Side-chain replacements in a minibinder against FlhC

The target was the flagellar transcriptional regulator FlhC from Pseudomonadota.

Target sequence: MQSRVDRQIRALALAQQCAAHGARVRTISRITGMNPRDLLRLLFPERQSVPRGRAPDSPEWYHGANLLYRAEASIVMSIYRRLRTADFSGGEALLGAYRQYVGVCQPPHRISFDRAFDLAAHTDGLWLTESRSFSLVVCPTCHSEFLAAFGSVAMSNDQCPFCKLVQRYGTDPRVQSSFPARPLVNPSPIQLGMLTLLRASDHMSTRSRESG

Starting minibinder: MKKVSKNTLKSLIYLLRKLGPDKKFVKERIEKLEDLISKGEDDNFEEFIEILREVVDNLPKENYNIFRFVLEHVFVTYPDADEEIVEVLFSRR

Predicted starting complex, target first:
């Protein structure tokens, strides 16, 4: 059992990390339970730094998104689900998933933190008052997991964005330009972090490091 | 191969075939990888790694980026992964 102070410290730390990824105050409040006024005072001392813009609108957006947006959405949501299955809280899982996503995918990152929050909310229902709008499905051809939205005609078959990217890579300049060459080096800290995350997802045993 | 999920191996073969060069010796080695996977015996693992490294080294440089992008996601989906396999796939020189 954690003390009330420990819960408040963790909530503030989570809020700070979400803010560092550009999360809106409302999003941070829904994730952490912290009062929006306190968040503004503590995390956004300059009011100009408060993120702005229209909140994501999940099912309609995904239907119109191109393959790269759908692939990146699928990546972040697959990591999110894995962490939730490993008993991380919704906020911890979302933050962890987003950090891994930005580490795996090269800039510019097509999925904002607020978009990732919206997708997560509509996938497991944790922060919604409505039914879930998304599910993760496995492609029978390439065996990648991808995010499927209900009510789309485009959902009716193997609408896997990863298969389509692979199929179109040789003939579509926009796809080709989206995968620039990366340095051929030792596994990056990002890849090593991803391996650690993958191994932790089934066991909650992330204490291979020194404890002392 | 019990050291990585069956679906990861299926995805790997799919990607190697789609993104590999149109060369006979590479195609033959991909077929050998499939044979080793179908046998499923751990004592074939060193042979599997040797052949896998050779095939990955022969991927066209431009195709490696999308190969890595898709395959990293597959490992998120199926997290049972041997470190040696991950090294071969993601540490290409």
């Amino acid at each position: 059992m954690q003390s009330r102070v420990d819960r408040q410290i963790r909530a503030l730390a989570l809020a700070q990390q979400c803010a560092a990824h550009g999360a809106r105050v409302r999003t941070i409040s829904r994730i952490t339970g912290m009062n929006p006024r306190d968040l503004l005072r503590l995390l956004f001392p300059e009011r100009q730094s408060v993120p702005r813009g229209r909140a994501p609108d999940s099912p309609e957006w995904y239907h119109g998104a191109n393959l790269l947006y759908r692939a990146e959405a699928s990546i972040v949501m697959s990591i999110y689900r894995r962490l939730r299955t490993a008993d991380f809280s919704g906020g911890e899982a979302l933050l962890g998933a987003y950090r891994q996503y930005v580490g795996v995918c090269q800039p510019p990152h097509r999925i904002s933190f607020d978009r990732a929050f919206d997708l997560a909310a509509h996938t497991d229902g944790l922060w919604l008052t409505e039914s879930r709008s998304f599910s993760l499905v496995v492609c029978p051809t390439c065996h990648s997991e991808f995010l499927a939205a209900f009510g789309s005609v485009a959902m009716s078959n193997d609408q896997c964005p990863f298969c389509k990217l692979v199929q179109r890579y040789g003939t579509d300049p926009r796809v080709q330009s989206s995968f620039p060459a990366r340095p051929l080096v030792n596994p990056s800290p990002i890849q090593l972090g991803m391996l650690t995350l993958l191994r932790a997802s089934d066991h909650m045993s992330t204490r291979s490091r020194e404890s002392g | 191969m019990k050291k990585v999920s069956k679906n990861t191996l299926k995805s790997l073969i799919y990607l190697l075939r789609k993104l590999g060069p149109d060369k006979k010796f590479v195609k033959e080695r991909i077929e050998k990888l499939e044979d080793l996977i179908s046998k499923g015996e751990d004592d074939n693992f060193e042979e599997f790694i040797e052949i896998l490294r050779e095939v990955v080294d022969n991927l066209p440089k431009e195709n490696y980026n999308i190969f890595r992008f898709v395959l990293e996601h597959v490992f998120v989906t199926y997290p049972d992964a041997d470190e040696e396999i991950v090294e071969v796939l993601f540490s290409r020189r």

All structures and binding changes here were computed predictions, not measurements.

1. The first design changed binder serine 11 to glycine and phenylalanine 69 to methionine. Ser11 had hydrogen-bonded to the target's Cys142 backbone, and Phe69 had rested against target Ala71, Ile75, Phe162 and Phe179. Predicted affinity fell sharply from the start. Gly11 lost the hydrogen bond and Met69 kept only Phe179. Either loss could have mattered, as could glycine's tendency to loosen a helix.

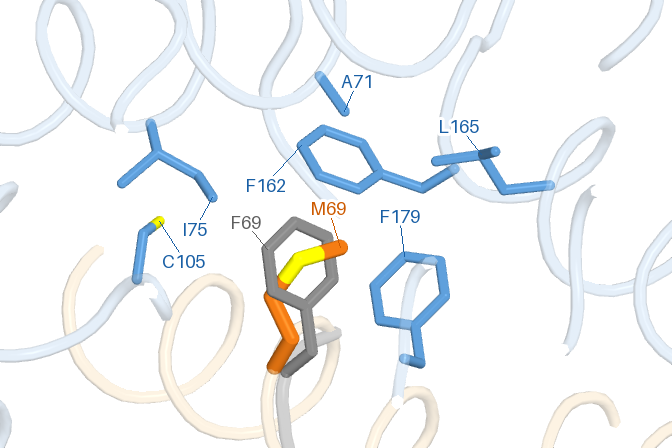
Phenylalanine 69 (gray) to methionine (orange), with target residues including Ile75, Phe162 and Phe179 in blue. The close-ups each come from a single predicted structure, whose polar contacts are dashed; the discussion ignores those that don't recur across predictions.

2. Next came tyrosine 14 to phenylalanine, phenylalanine 69 to serine and valine 76 to isoleucine. On the target, Tyr14 had touched Thr141 and Cys142, Phe69 the patch around Phe162, and Val76 Ser78, Ile79 and Met194. The combination was notable for severely impairing predicted binding. No reliable binding position emerged, though small, polar serine was plausibly a poor match for that hydrophobic patch.

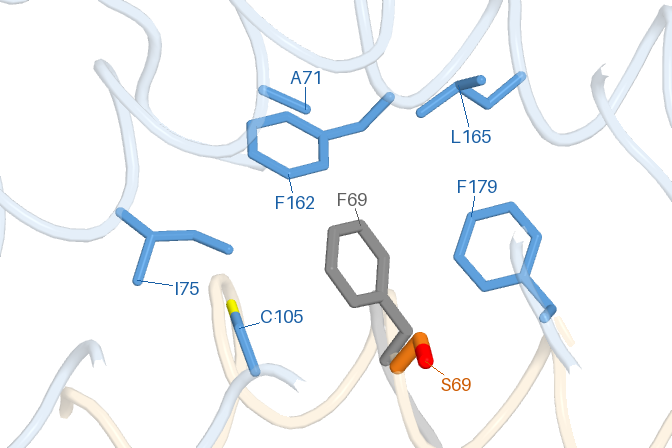
Phenylalanine 69 to serine, overlaid on the earlier pose near target Ile75, Phe162 and Phe179.

3. Tyrosine 78 to histidine was paired with phenylalanine 90 to methionine. Loop residue Tyr78 had hydrogen-bonded to the target's His143 backbone, while Phe90 had no consistent partner. The pair made for a worse predicted binder. His78 formed a backbone hydrogen bond to target Arg82, which binder Pro79 stopped touching, and Met90 reached target Ile190. The gains apparently did not offset the losses.

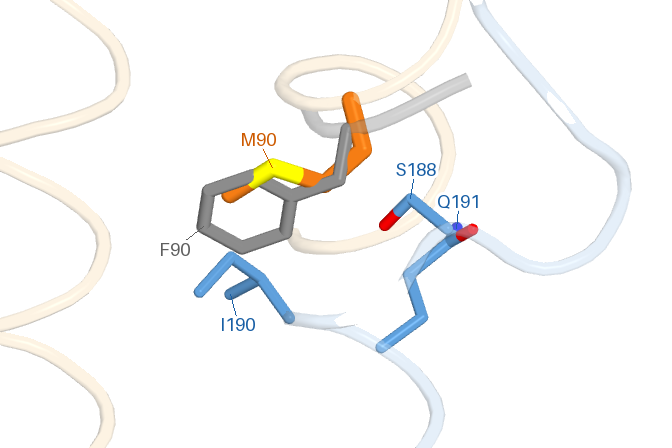
Phenylalanine 90 to methionine, near target Ser188, Ile190 and Gln191.

4. This design combined phenylalanine 69 to valine, valine 86 to alanine and arginine 92 to lysine. Phe69 had occupied the hydrophobic patch, Val86 had no regular contact, and Arg92 had grazed target Leu184. It was predicted to underperform the best design so far. Val69 retained only target Phe179, binder Ile66 lost target Val166, and Lys92 gained a backbone hydrogen bond to target Asn186. Valine was probably too short to span the patch.

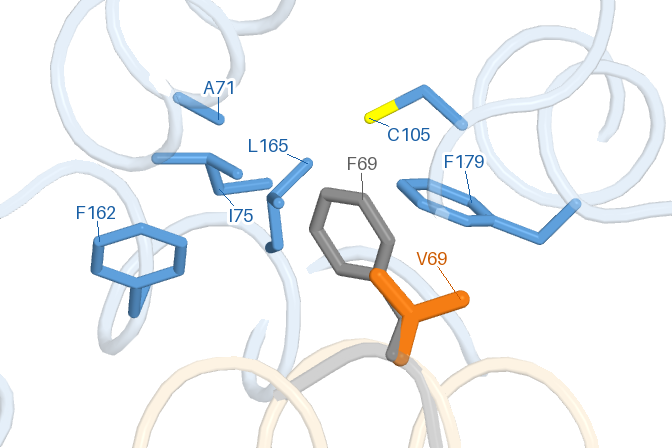
Phenylalanine 69 to valine, near target Ile75, Phe162 and Phe179.

5. The replacements were isoleucine 66 to valine, phenylalanine 90 to isoleucine and arginine 92 to isoleucine. Only Ile66 had been well engaged, against target Leu165, Val166, Tyr169 and Phe179. Computed affinity was reduced. Val66 kept Leu165 and Tyr169, Ile90 met target Gln191, and Ile92 had no lasting contact. Shortening residue 66 may have left its site underfilled.

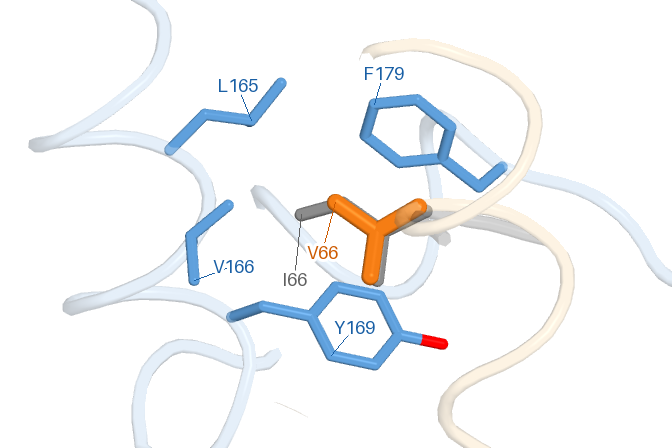
Isoleucine 66 to valine, with target Leu165, Val166, Tyr169 and Phe179.

6. Leucine 19 to asparagine came with glutamate 72 to aspartate. Leu19 had leaned on target Val166, and Glu72 had brushed target Val104 and Arg182. The pair merited a look because it greatly impaired modelled binding. Asp72 hydrogen-bonded to target Ser188 and touched Ile190, but Asn19 disengaged. Losing nonpolar cover over Val166 may have outweighed those additions.

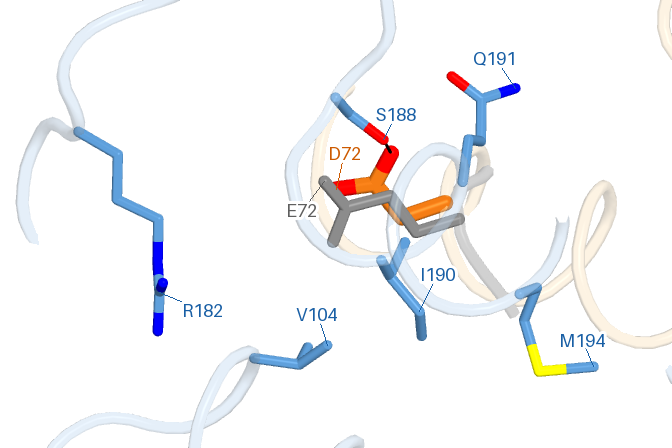
Glutamate 72 to aspartate, near target Val104, Arg182, Ser188 and Ile190.

7. In the binder's fourth helix, this design changed histidine 73 to glutamine, valine 76 to proline and threonine 77 to aspartate. On the target, His73 had contacted Ile75, Phe162 and the Glu145 backbone, Val76 the surface around Ile79, and Thr77 Arg82 and Glu145. The result was a worse predicted binder. Gln73 added hydrogen bonds to target Ser74 and Ser78, but Pro76 and Asp77 lost contact and the binder shifted. Proline may have distorted the helix, and Glu145 may have repelled the aspartate.

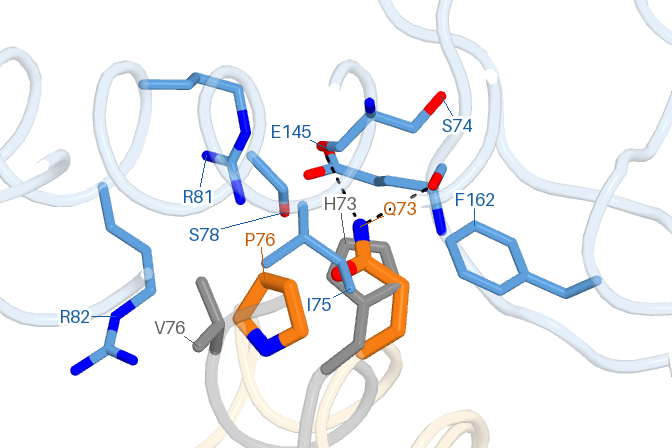
Histidine 73 to glutamine and valine 76 to proline, near target Ile75, Ser78, Glu145 and Phe162.

8. Leucine 19 to valine, asparagine 63 to leucine and tyrosine 78 to leucine were tried together. The old residues had, respectively, touched target Val166, skimmed Tyr169 and hydrogen-bonded to the His143 backbone. In the prediction, this binder fell far short of the best design so far. Its placement was too uncertain to reveal why, although a leucine side chain cannot hydrogen-bond as tyrosine does.

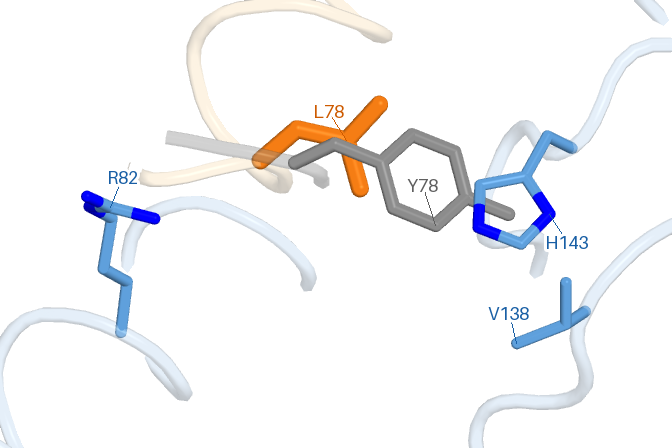
Tyrosine 78 to leucine, with target Arg82, Val138 and His143.

9. Tyrosine 14 to valine accompanied glutamate 83 to threonine. Tyr14, in the first helix, had covered target Thr141 and Cys142, while Glu83 had no stable contact. Expected affinity dropped steeply. Val14 reached only Cys142 and Thr83 remained unengaged, suggesting that the broad aromatic ring was missed.

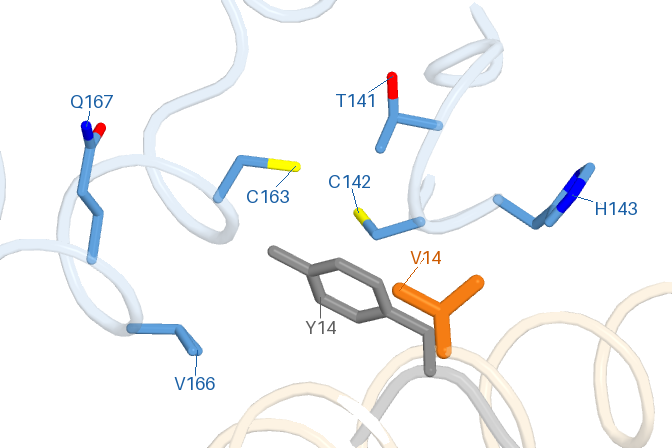
Tyrosine 14 to valine, near target Thr141, Cys142 and Cys163.

10. The next replacements were asparagine 65 to glutamate and valine 76 to serine. Asn65 had hydrogen-bonded to the backbone of target Phe179 and Pro180, and Val76 had sat against target Ser78, Ile79 and Met194. This pair was of interest for badly impairing predicted binding. No dependable complex was obtained. Possible causes were glutamate's lack of a side-chain hydrogen-bond donor and serine's smaller nonpolar surface.

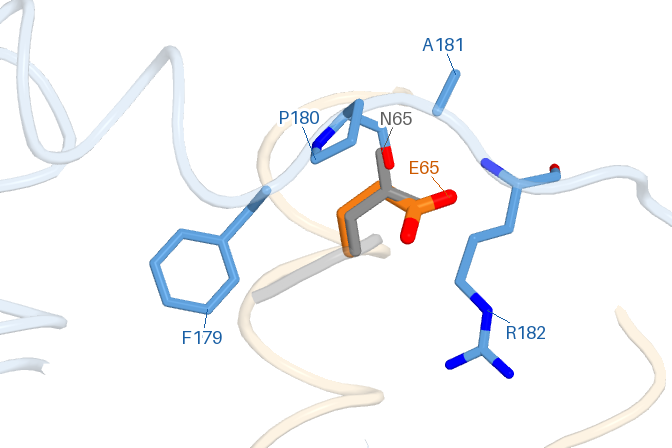
Asparagine 65 to glutamate, overlaid on the earlier pose beside target Phe179, Pro180, Ala181 and Arg182.

11. This design took tyrosine 14 to arginine, asparagine 65 to methionine and phenylalanine 69 to leucine. Their target partners had included Cys142, the Pro180 backbone and Phe162, respectively. The set made for a much worse predicted binder. It could not be placed with confidence, perhaps because several anchoring sites changed at once, so no single replacement could be blamed.

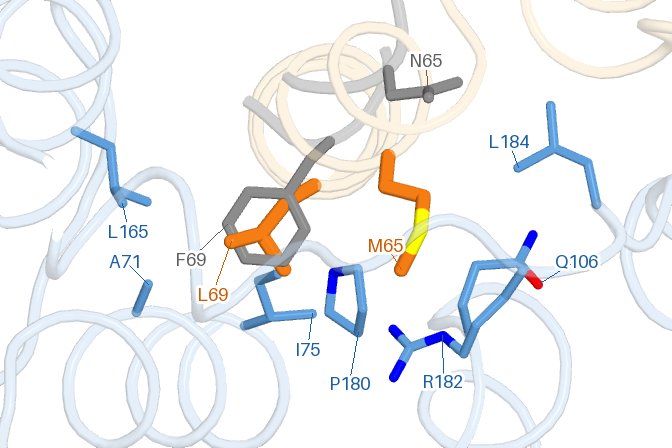
Phenylalanine 69 to leucine and asparagine 65 to methionine, near target Ile75, Leu165 and Pro180.

12. Tyrosine 14 to leucine was combined with isoleucine 66 to leucine. Tyr14 had lain on target Thr141 and Cys142, and Ile66 on target Leu165, Val166, Tyr169 and Phe179. The design was predicted to trail the best design so far by a wide margin. Both leucines kept those partners, and only the contact between binder Asn65 and target Ala181 disappeared. The contacts did not explain so large a drop.

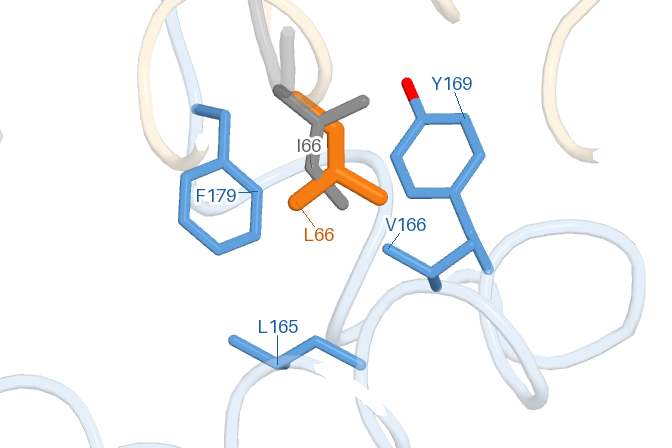
Isoleucine 66 to leucine, with target Leu165, Val166, Tyr169 and Phe179.

13. Histidine 73 to tryptophan came with phenylalanine 75 to isoleucine. His73 had touched target Ile75 and Phe162 and hydrogen-bonded to the Glu145 backbone, while binder Phe75 had no persistent partner. Predicted affinity was greatly reduced. Trp73 kept those interactions and added target Ser78, Ile79 and Ser144, while the new isoleucine stayed unengaged. The larger ring may have fitted awkwardly, but the contacts alone gave no explanation.

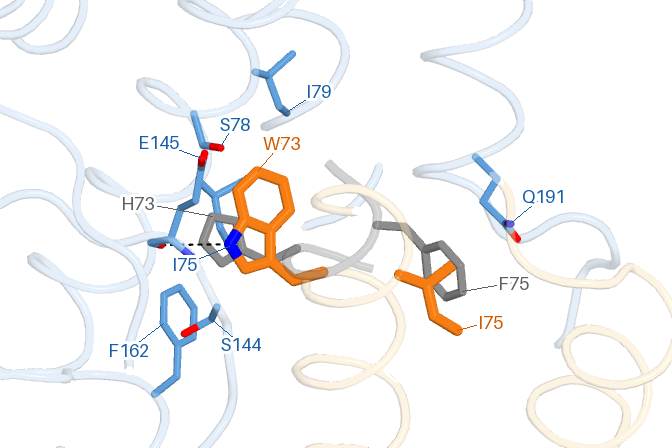
Histidine 73 to tryptophan and phenylalanine 75 to isoleucine, near target Ile75, Ser78, Glu145 and Phe162.

14. Lysine 18 to glutamine was paired with glutamate 62 to glycine. Lys18 had touched target Val166, and the Glu62 backbone had hydrogen-bonded to target Tyr169. The pair was worth a look because it improved predicted binding, and both replacements were carried forward. Both contacts persisted, while binder Tyr14 gained target Cys163 and binder Asn65 lost target Ala181. A neutral residue may have suited nonpolar Val166 better, but these small shifts did not establish a cause.

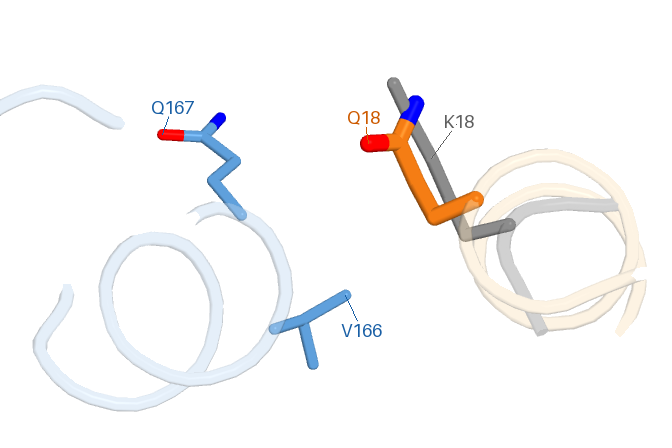
Lysine 18 to glutamine, beside target Val166 and Gln167.

15. On that background came serine 11 to histidine, tyrosine 14 to isoleucine and valine 76 to lysine. Ser11 and Tyr14 had engaged the target around Cys142, and Val76 had touched target Ser78 and Ile79. These made for a far worse predicted binder than the best design so far. No trustworthy arrangement emerged. Crowding at position 11, loss of the ring at 14 and a charge beside Ile79 were all plausible causes.

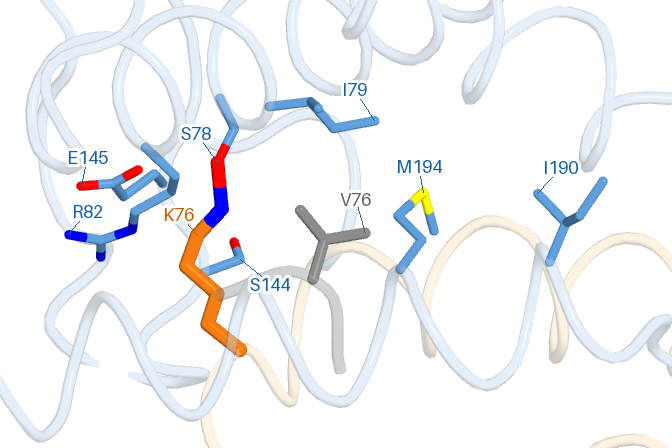
Valine 76 to lysine, near target Ser78, Ile79, Arg82 and Met194.

16. This design changed threonine 8 to valine, isoleucine 66 to leucine and phenylalanine 69 to methionine. Thr8 had no regular partner, Ile66 had occupied the site around target Leu165, and Phe69 had touched target Ile75, Phe162 and Phe179. It was predicted to outperform the best design so far, and all three replacements were kept. Leu66 and Met69 preserved their predecessors' contacts, and Val8 stayed unengaged. Binder Glu72 gained target Pro189 and a hydrogen bond to the Ile190 backbone. The backbone bond to target Tyr169 passed from binder Gly62 to Asn63, while binder Thr77 and Tyr78 released target Glu145 and His143. Met69 and Leu66 had each appeared in a much poorer design, so their effects probably depended on the accompanying residues.

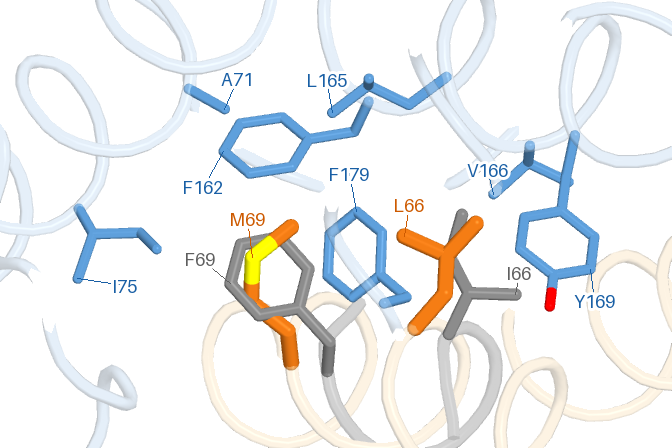
Phenylalanine 69 to methionine and isoleucine 66 to leucine, near target Ile75, Phe162, Tyr169 and Phe179.

17. Histidine 73 to valine, proline 79 to glutamine and phenylalanine 90 to leucine followed. On the target, His73 had contacted Ile75, Ser144, Glu145 and Phe162, Pro79 had engaged Gln191 and Leu195, and Phe90 had touched Pro189. Predicted affinity fell far below that of the best design so far. Val73 kept its neighbors, bonding to Glu145 backbone to backbone, but Gln79 disengaged and Leu90 only grazed Leu195. Binder Glu72 also lost Pro189, so a looser hold on this target segment may have contributed.

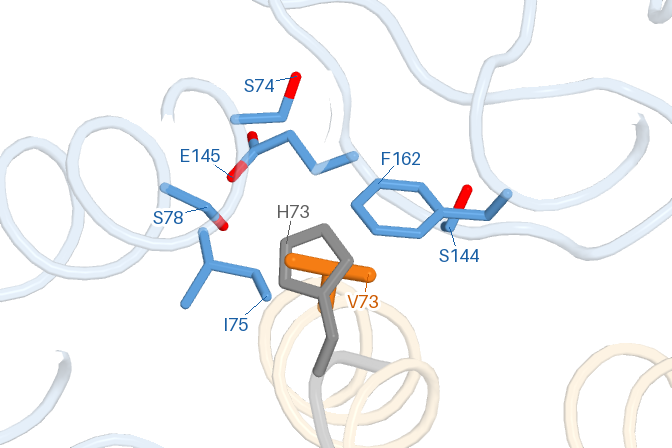
Histidine 73 to valine, near target Ile75, Ser144, Glu145 and Phe162.

Design 16 was the best overall, with a confidently modelled interface and far better predicted binding than the start. It carried threonine 8 to valine, lysine 18 to glutamine, glutamate 62 to glycine, isoleucine 66 to leucine and phenylalanine 69 to methionine.

Final sequence: MKKVSKNVLKSLIYLLRQLGPDKKFVKERIEKLEDLISKGEDDNFEEFIEILREVVDNLPKGNYNLFRMVLEHVFVTYPDADEEIVEVLFSRR

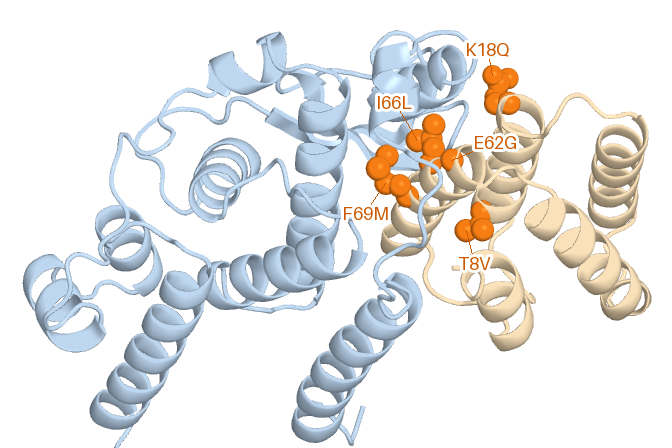
The final complex, with the target in pale blue, the binder in pale orange and side chains that differ from the start as orange spheres.

The predictions favored an interface carried by the binder's first and fourth helices, although no replacement was tested alone and each preference is an inference. In the first helix, they favored a small hydrogen-bond donor at position 11 and tyrosine at 14, both against target Cys142, with neutral Gln18 and hydrophobic Leu19 over target Val166.

In the fourth helix, they favored Asn65 for bonding to the target backbone, and sizeable nonpolar side chains at 66 and 69 to cover the surface around target Phe162, Leu165 and Phe179. Leucine and methionine served there in the final combination. Histidine at 73 offered both packing and hydrogen bonding, and compact, nonpolar Val76 suited target Ile79. Binder Glu72, Pro79 and Phe90 extended the interface along target Pro189 to Leu195.

The predictions argued against designs with shortened side chains at 66 or 69, a replaced Tyr14, His73 or Tyr78, polar residues at 19 or 76, or proline at 76. Extra contacts alone were no guarantee of better predicted binding.